# Nanobody design against a bacterial HPt domain-containing protein

The target is a bacterial HPt (histidine-containing phosphotransfer) domain-containing protein.

Target sequence: MTLDDLIAFGANVDEGLSRCMNNETFYLRLVESLKGEKGFESLQTAIAAGDLDAAFEAAHALKGVLGNLSITPLYEPVSEITELLRVKQDANYPALVDAIMLKWNEFLAL

Starting nanobody (VHH), numbered sequentially along the chain: EVQLVESGGGLVQTGGSLRLSCTASGSLSSLFSMGWYRQVPGTQYELVAGISNGDITGYEDSVKGRFTISRDNAKNTLYLQMNSLKPEDTGMYYCAGTEPNSSGISWGQGTQVTVSS

Co-folded model of the target and the binder:
């Protein structure tokens, strides 16, 4: 993938670069390594099983990595579901996860 | 704010080795990314090697296979092992690090590396 691909996806690449020593190659290696992330599948599985504790653990870990790389279209909905799961608030968790997974599949195609 | 202190620079002959060290005032494990910059005379600063908190590494093309970045969280120290040194590696080497969800880079004061022919 390229920086232009990430900009078109909606990532804040200036912010992400600042956390990766302002080095494009290093930033892109870290973002490419995100494609191997298992947390999205773990979150989806946990929500399907109704295991809100496992779902929180998955979402919280994803929020950290997405925030540091400034992958805003994934960070924002993952941050939202993380806070709902933290307090186990009533929410349509399957719908929230479905929206996250659609964005995740778009990211994987970059 | 993290403070970084470099050591290990010096004069070495072509083909020789040096190991640079960088210690942090806080915990090195709290940084998101860290690395080594250099300024070779007549050039701009460039990232020589970087390492993330998940141990993903990146190297500048001219040092691949010769330099190795690593960290030792127990000693709170970042390392740069430099092998097969060349005169073009001569320059000022800086340790650098970033904190999670911050846009700022913390820099050390630098350590000089001089490679003689």
């Amino acid at each position: 993938m390229t920086l232009d691909d990430l900009i078109a996806f909606g990532a804040n690449v200036d912010e992400g670069l600042s956390r990766c020593m302002n080095n494009e190659t290093f930033y892109l290696r870290l973002v490419e390594s995100l494609k191997g992330e298992k947390g999205f599948e773990s979150l989806q599985t946990a929500i399907a099983a109704g295991d809100l504790d496992a779902a929180f653990e998955a979402a919280h870990a994803l929020k950290g990595v997405l925030g540091n790389l400034s992958i805003t279209p994934l960070y924002e909905p993952v941050s939202e579901i993380t806070e709902l799961l933290r307090v186990k608030q009533d929410a349509n968790y399957p719908a929230l996860v479905d929206a996250i997974m659609l964005k995740w599949n778009e990211f994987l195609a970059l | 704010e993290v403070q970084l202190v470099e050591s290990g620079g010096g004069l070495v002959q072509t083909g020789g080795s040096l190991r640079l060290s960088c210690t942090a005032s806080g915990s090195l494990s709290s940084l998101f990314s860290m690395g080594w910059y250099r300024q070779v005379p007549g050039t701009q600063y460039e990232l020589v090697a970087g390492i993330s908190n998940g141990d993903i590494t990146g190297y500048e093309d001219s040092v691949k296979g010769r330099f190795t970045i690593s960290r030792d969280n127990a000693k709170n120290t970042l390392y740069l092992q430099m092998n097969s040194l060349k005169p073009e590696d001569t320059g000022m080497y800086y340790c650098a690090g970033t904190e999670p969800n911050s846009s700022g880079i913390s820099w050390g004061q630098g350590t000089q590396v001089t490679v003689s022919s």

All structures and effects on binding described here are computed predictions, and none has been tested by experiment.

## The CDR2 and CDR3 loops

Against the starting design, G to R at position 54 likely wins on binding. G54, in the binder's CDR2, has no steady contact with the target, whereas R54 forms a salt bridge with target E37. The new charge pair probably explains the gain, which comes even though binder S33 stops packing against target F26 and binder S102 loses a hydrogen bond to target R19. This mutant becomes the parent, the best design so far and the one on which further edits are made.

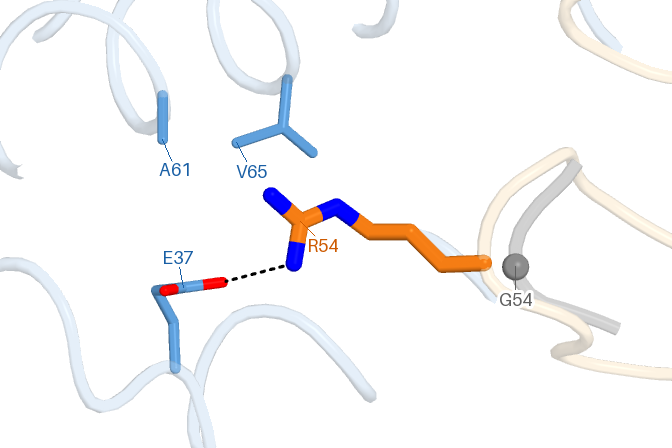
G to R at position 54, with the old side chain in gray, the new one in orange, and target E37, A61 and V65 in blue. In every panel, a dashed line is a polar contact in that particular model; only those that persist from model to model count as bonds in the text.

The mutant combining G to Y at position 50 with I to P at position 51 falls far below the parent in predicted binding. Both original CDR2 residues only graze target F26, and the mutant cannot be placed on the target reliably. Tyrosine may need room that glycine leaves free, and proline may distort the strand, but the two effects cannot be separated.

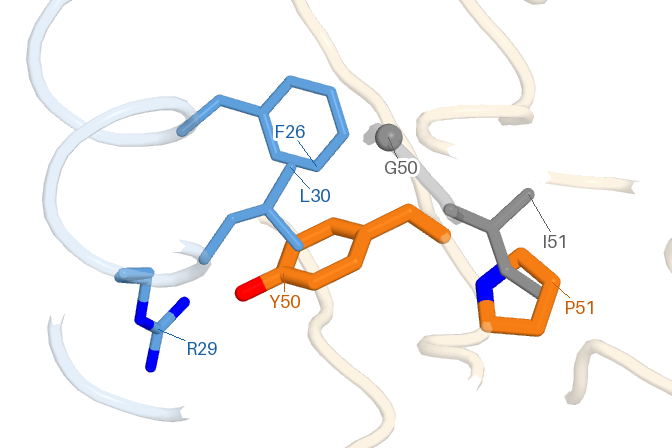
G to Y at position 50 and I to P at position 51, with target F26, R29 and L30.

For S to Y at position 102, the predicted outcome is a loss of target engagement. In the parent, this CDR3 serine lightly touches target S18 and R19, and the tyrosine only brushes R19. The ring adds bulk without finding a substantial contact, though such faint interactions do not fully explain the loss.

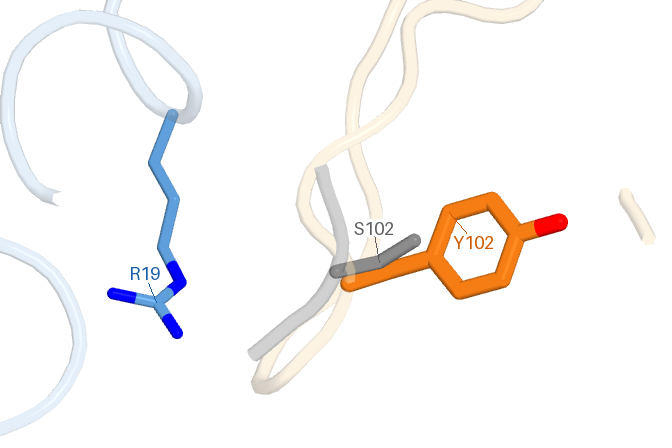
S to Y at position 102, shown with target R19.

The computed verdict on S to L at position 52 is detrimental. S52 in CDR2 rests against target L30, and with leucine there is no dependable model of the complex. Although a leucine would suit L30 chemically, the space may only accommodate a small side chain.

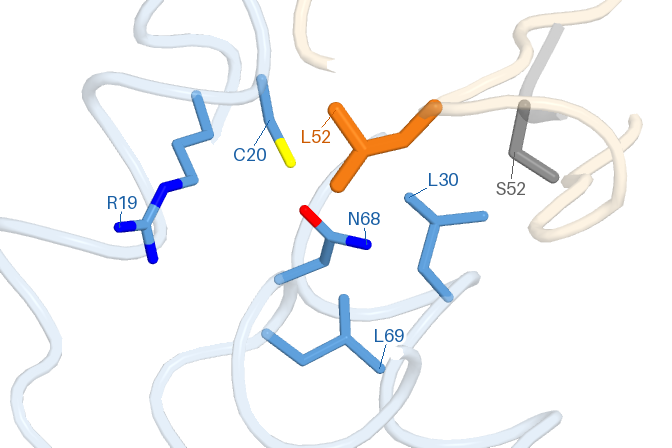
S to L at position 52, with target R19, C20, L30, N68 and L69.

## CDR1 and CDR3 around target R19

F to L at position 32 amounts to a large predicted setback. F32 in CDR1 lies against target R19, L30, N68 and L69, bridging residues far apart in the target's sequence. The leucine mutant has no convincing bound arrangement. Leucine is still hydrophobic, so the result suggests that the size or flat shape of the ring matters too.

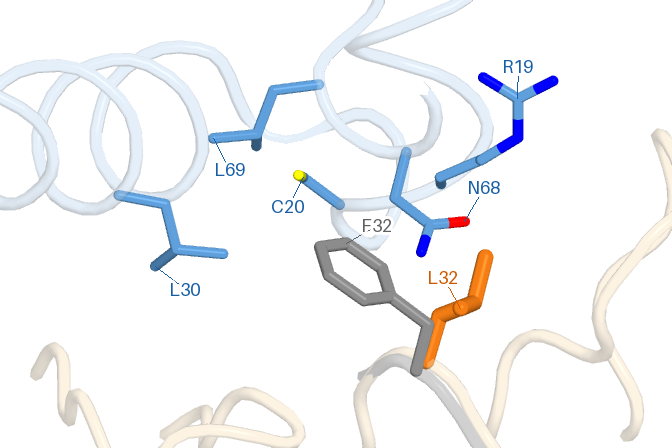
F to L at position 32, with the mutant laid onto the parent's pose beside target R19, C20, L30, N68 and L69.

With S to N at position 103, modeled target engagement is comparable to the parent's. Serine and asparagine at this CDR3 position both make only glancing contact with target S18, so the exchange of polar side chains appears to alter little. The parent keeps S103.

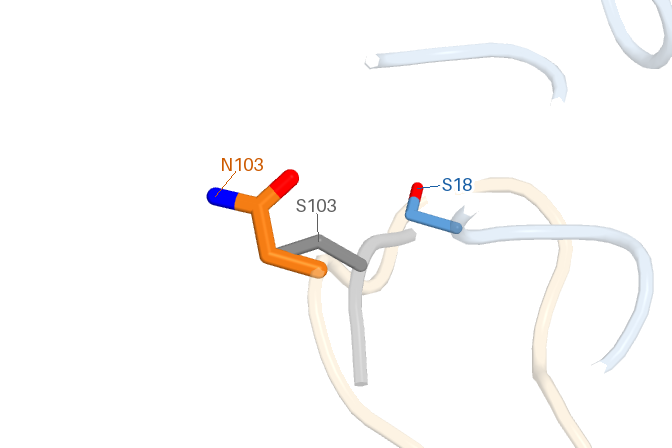
S to N at position 103, shown with target S18.

Against the parent, F to M at position 32 likely loses on binding, by a wide margin. The ring's contacts with target R19, L30, N68 and L69 give way to an uncertain placement of the binder. Methionine is nonpolar and adaptable, but its flexible chain probably cannot supply the broad, rigid surface of phenylalanine.

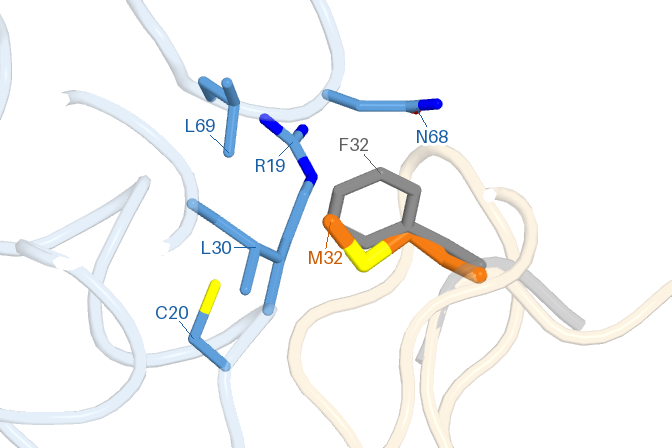
F to M at position 32, with target R19, C20, L30, N68 and L69.

The mutant with F to H at position 32 is predicted to bind far less well than the parent. It yields no trustworthy complex from which to read new contacts. Histidine keeps a flat ring, but a smaller and more polar one, which plausibly makes it a poor partner for target L30 and L69.

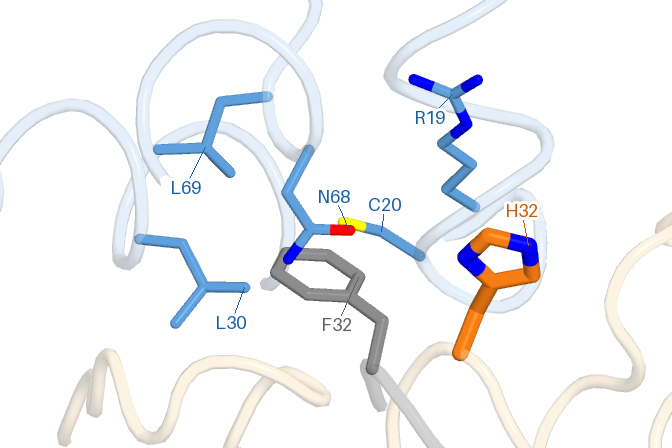
F to H at position 32, with target R19, C20, L30, N68 and L69.

The expected outcome of T to V at position 98 is an improvement in engagement. T98 in CDR3 packs against target R19 and hydrogen bonds to its backbone. Valine, nearly the same shape with a methyl in place of the hydroxyl, keeps the packing and gives up the bond. No new contact explains the gain, but the bond may not have repaid the cost of taking a hydroxyl out of water. V98 joins R54 in the parent.

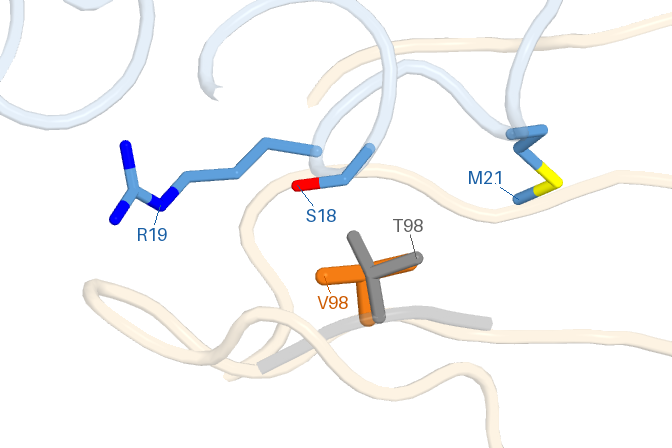
T to V at position 98, with target S18, R19 and M21.

S to K at position 33 is predicted to be strongly detrimental. In the current parent, this CDR1 serine hydrogen bonds to the backbone of target R19 and again sits against target F26. The lysine mutant finds no well-defined position on the target. A long, charged side chain probably fits poorly in this space, and the positive charge of R19 may add repulsion.

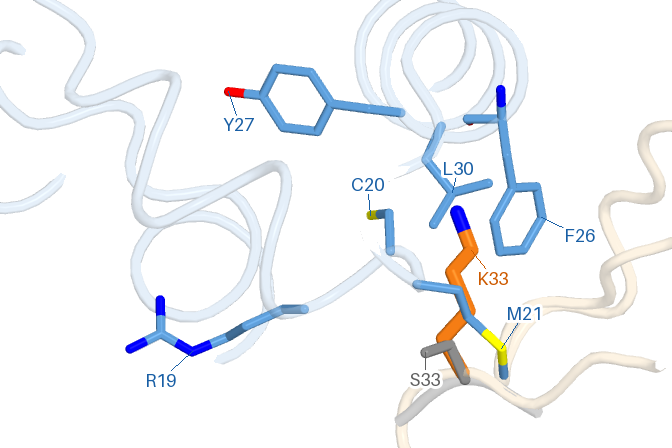
S to K at position 33, with the mutant laid onto the parent's pose beside target R19, C20, M21, F26, Y27 and L30.

Taken together, M to L at position 34 and S to Y at position 102 are a large setback for predicted binding. Position 34 in CDR1 only skims target M21 with either side chain. In this parent, S102 once more makes a backbone hydrogen bond to target R19, and Y102 trades it for packing against that residue. The tyrosine is a reasonable suspect because it lost on its own earlier, but this pair does not show how much each edit costs. The parent is unchanged.

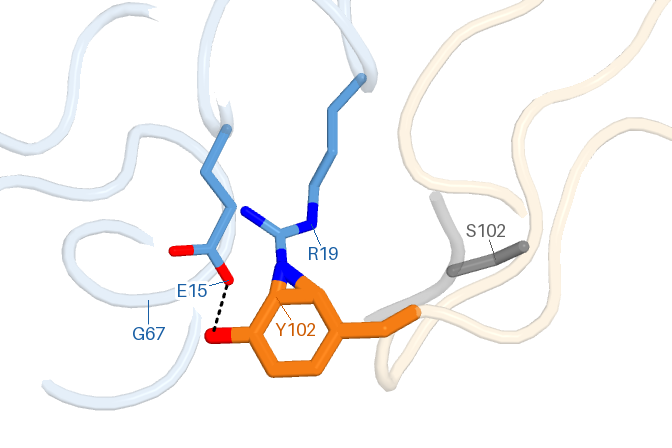
S to Y at position 102, with target E15, R19 and G67.

## The surfaces around target F26 and N68

With G to Y at position 58, predicted engagement improves relative to the parent. G58 in CDR2 scarcely reaches target F26 and R29. Y58 lies against target N23, T25 and F26 and hydrogen bonds to N23, while binder L47 in the framework loses its packing on F26. Tyrosine seems to suit this partly polar patch because it offers both a broad ring and a hydrogen-bonding group. Y58 is carried forward with R54 and V98.

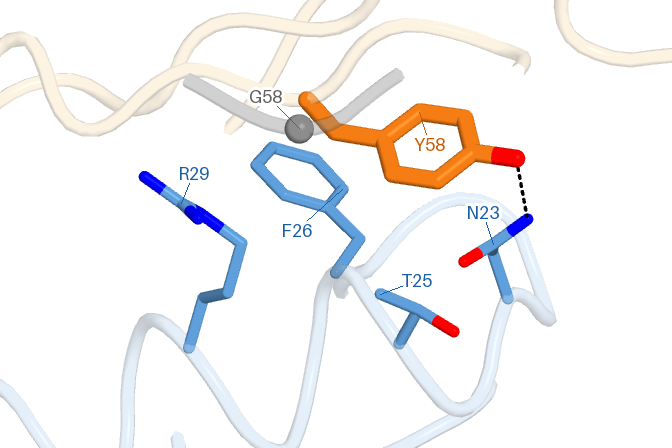
G to Y at position 58, with target N23, T25, F26 and R29.

Against this parent, F to R at position 32 likely loses heavily on binding. Where phenylalanine nestles among target R19, L30, N68 and L69, arginine leaves the complex unresolved. It would bring a positive charge next to two leucines and another arginine. Along with the leucine, methionine and histidine mutants, this points to a need for a large, nonpolar ring.

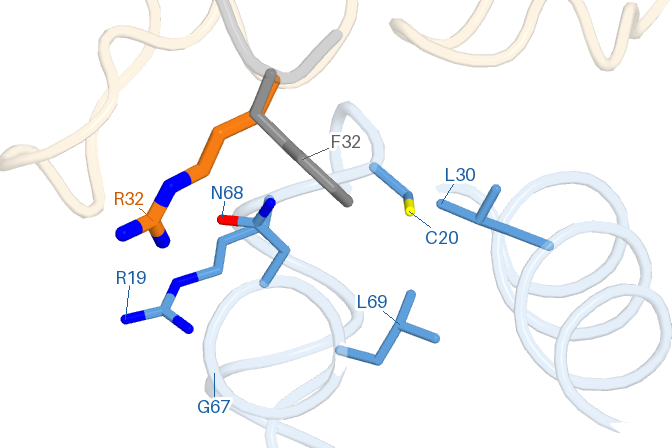
F to R at position 32, with target R19, C20, L30, G67, N68 and L69.

The mutant with G to D at position 50 and N to D at position 101 greatly underperforms the parent in modeled binding. In the parent, G50 lies just within reach of target F26, and N101 in CDR3 makes a backbone hydrogen bond to target N68. The mutant has no reliable placement, perhaps because an acidic group is costly to bury at either site. Both mutants that replace G50 fare badly, but each carries a second edit, so a need for glycine remains unproven.

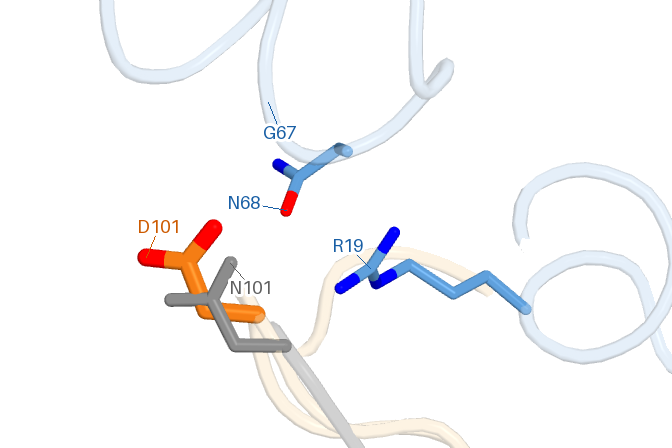
N to D at position 101, with target R19, G67 and N68.

For I to M at position 51, the computed outcome is essentially no change in engagement. Either CDR2 side chain has only marginal contact with target F26. Binder L47 regains its packing on F26 with no evident benefit, and the parent keeps I51.

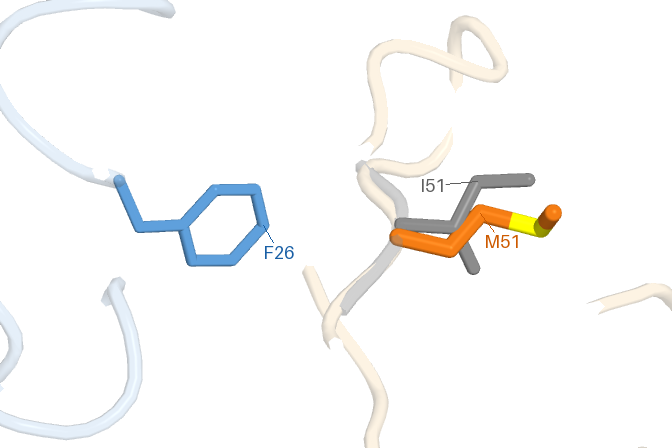
I to M at position 51, shown with target F26.

The predicted verdict on S to V at position 33 together with M to L at position 34 is beneficial. Binder V33 gives up the serine's hydrogen bond to the backbone of target R19, keeps contact with target F26 and adds packing against target M21. L34, like M34, hardly touches M21, while binder F32 gains contact with target C20. A compact, nonpolar valine plausibly fits where lysine does not, but neither edit is tested alone, so the gain belongs to the pair. Both are kept.

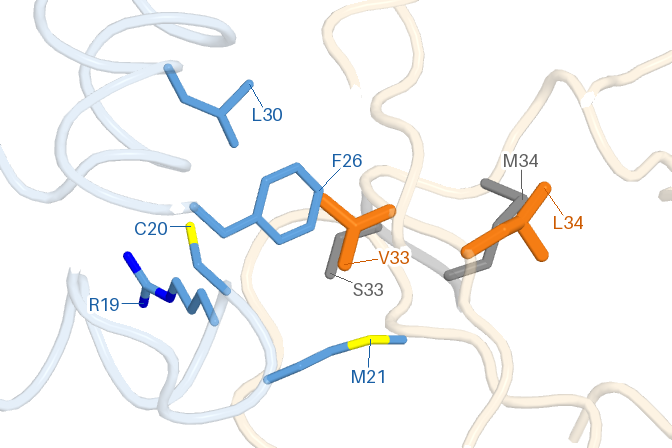
S to V at position 33 and M to L at position 34, with target R19, C20, M21, F26 and L30.

## The interface as a whole

The best design carries V33, L34, R54, Y58 and V98. It is predicted to bind far better than the starting nanobody, and its interface is modeled with confidence.

Final sequence: EVQLVESGGGLVQTGGSLRLSCTASGSLSSLFVLGWYRQVPGTQYELVAGISNRDITYYEDSVKGRFTISRDNAKNTLYLQMNSLKPEDTGMYYCAGVEPNSSGISWGQGTQVTVSS

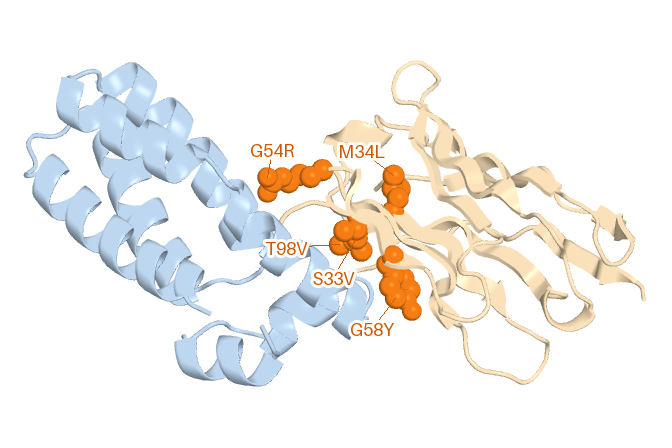
The whole final complex, with the target in pale blue, the binder in pale orange, and the side chains that differ from the start as orange spheres.

The predictions favor a binder with a closely fitted, nonpolar center. Binder F32 spans target R19, C20, L30, N68 and L69, and no replacement tried comes close to it. Compact hydrophobic side chains suit the neighboring sites: V33, introduced with L34, meets target M21 and F26, and V98 meets target R19 and M21. Binder Y37, L47 and I105 also surround M21, with Y37 hydrogen bonding to its backbone, although no mutant tests these three.

In CDR2, the predictions favor a positive side chain at position 54 to pair with target E37, and a hydrogen-bonding aromatic at position 58 to cover target N23, T25 and F26. Small S52 is preferred to leucine beside target L30. The modeled interface also retains binder I56 against target R29, L30 and S33, along with backbone hydrogen bonds from binder T57 to target R29 and from binder N101 to target N68.

The predictions argue against replacing F32, placing a long, charged residue at binder position 33, or adding bulk at position 52 or 102. Tyrosine or aspartate at 50, proline at 51 and aspartate at 101 also deserve caution, though that evidence comes only from paired edits. Mild exchanges at positions 51 and 103 appear tolerated but bring no predicted gain.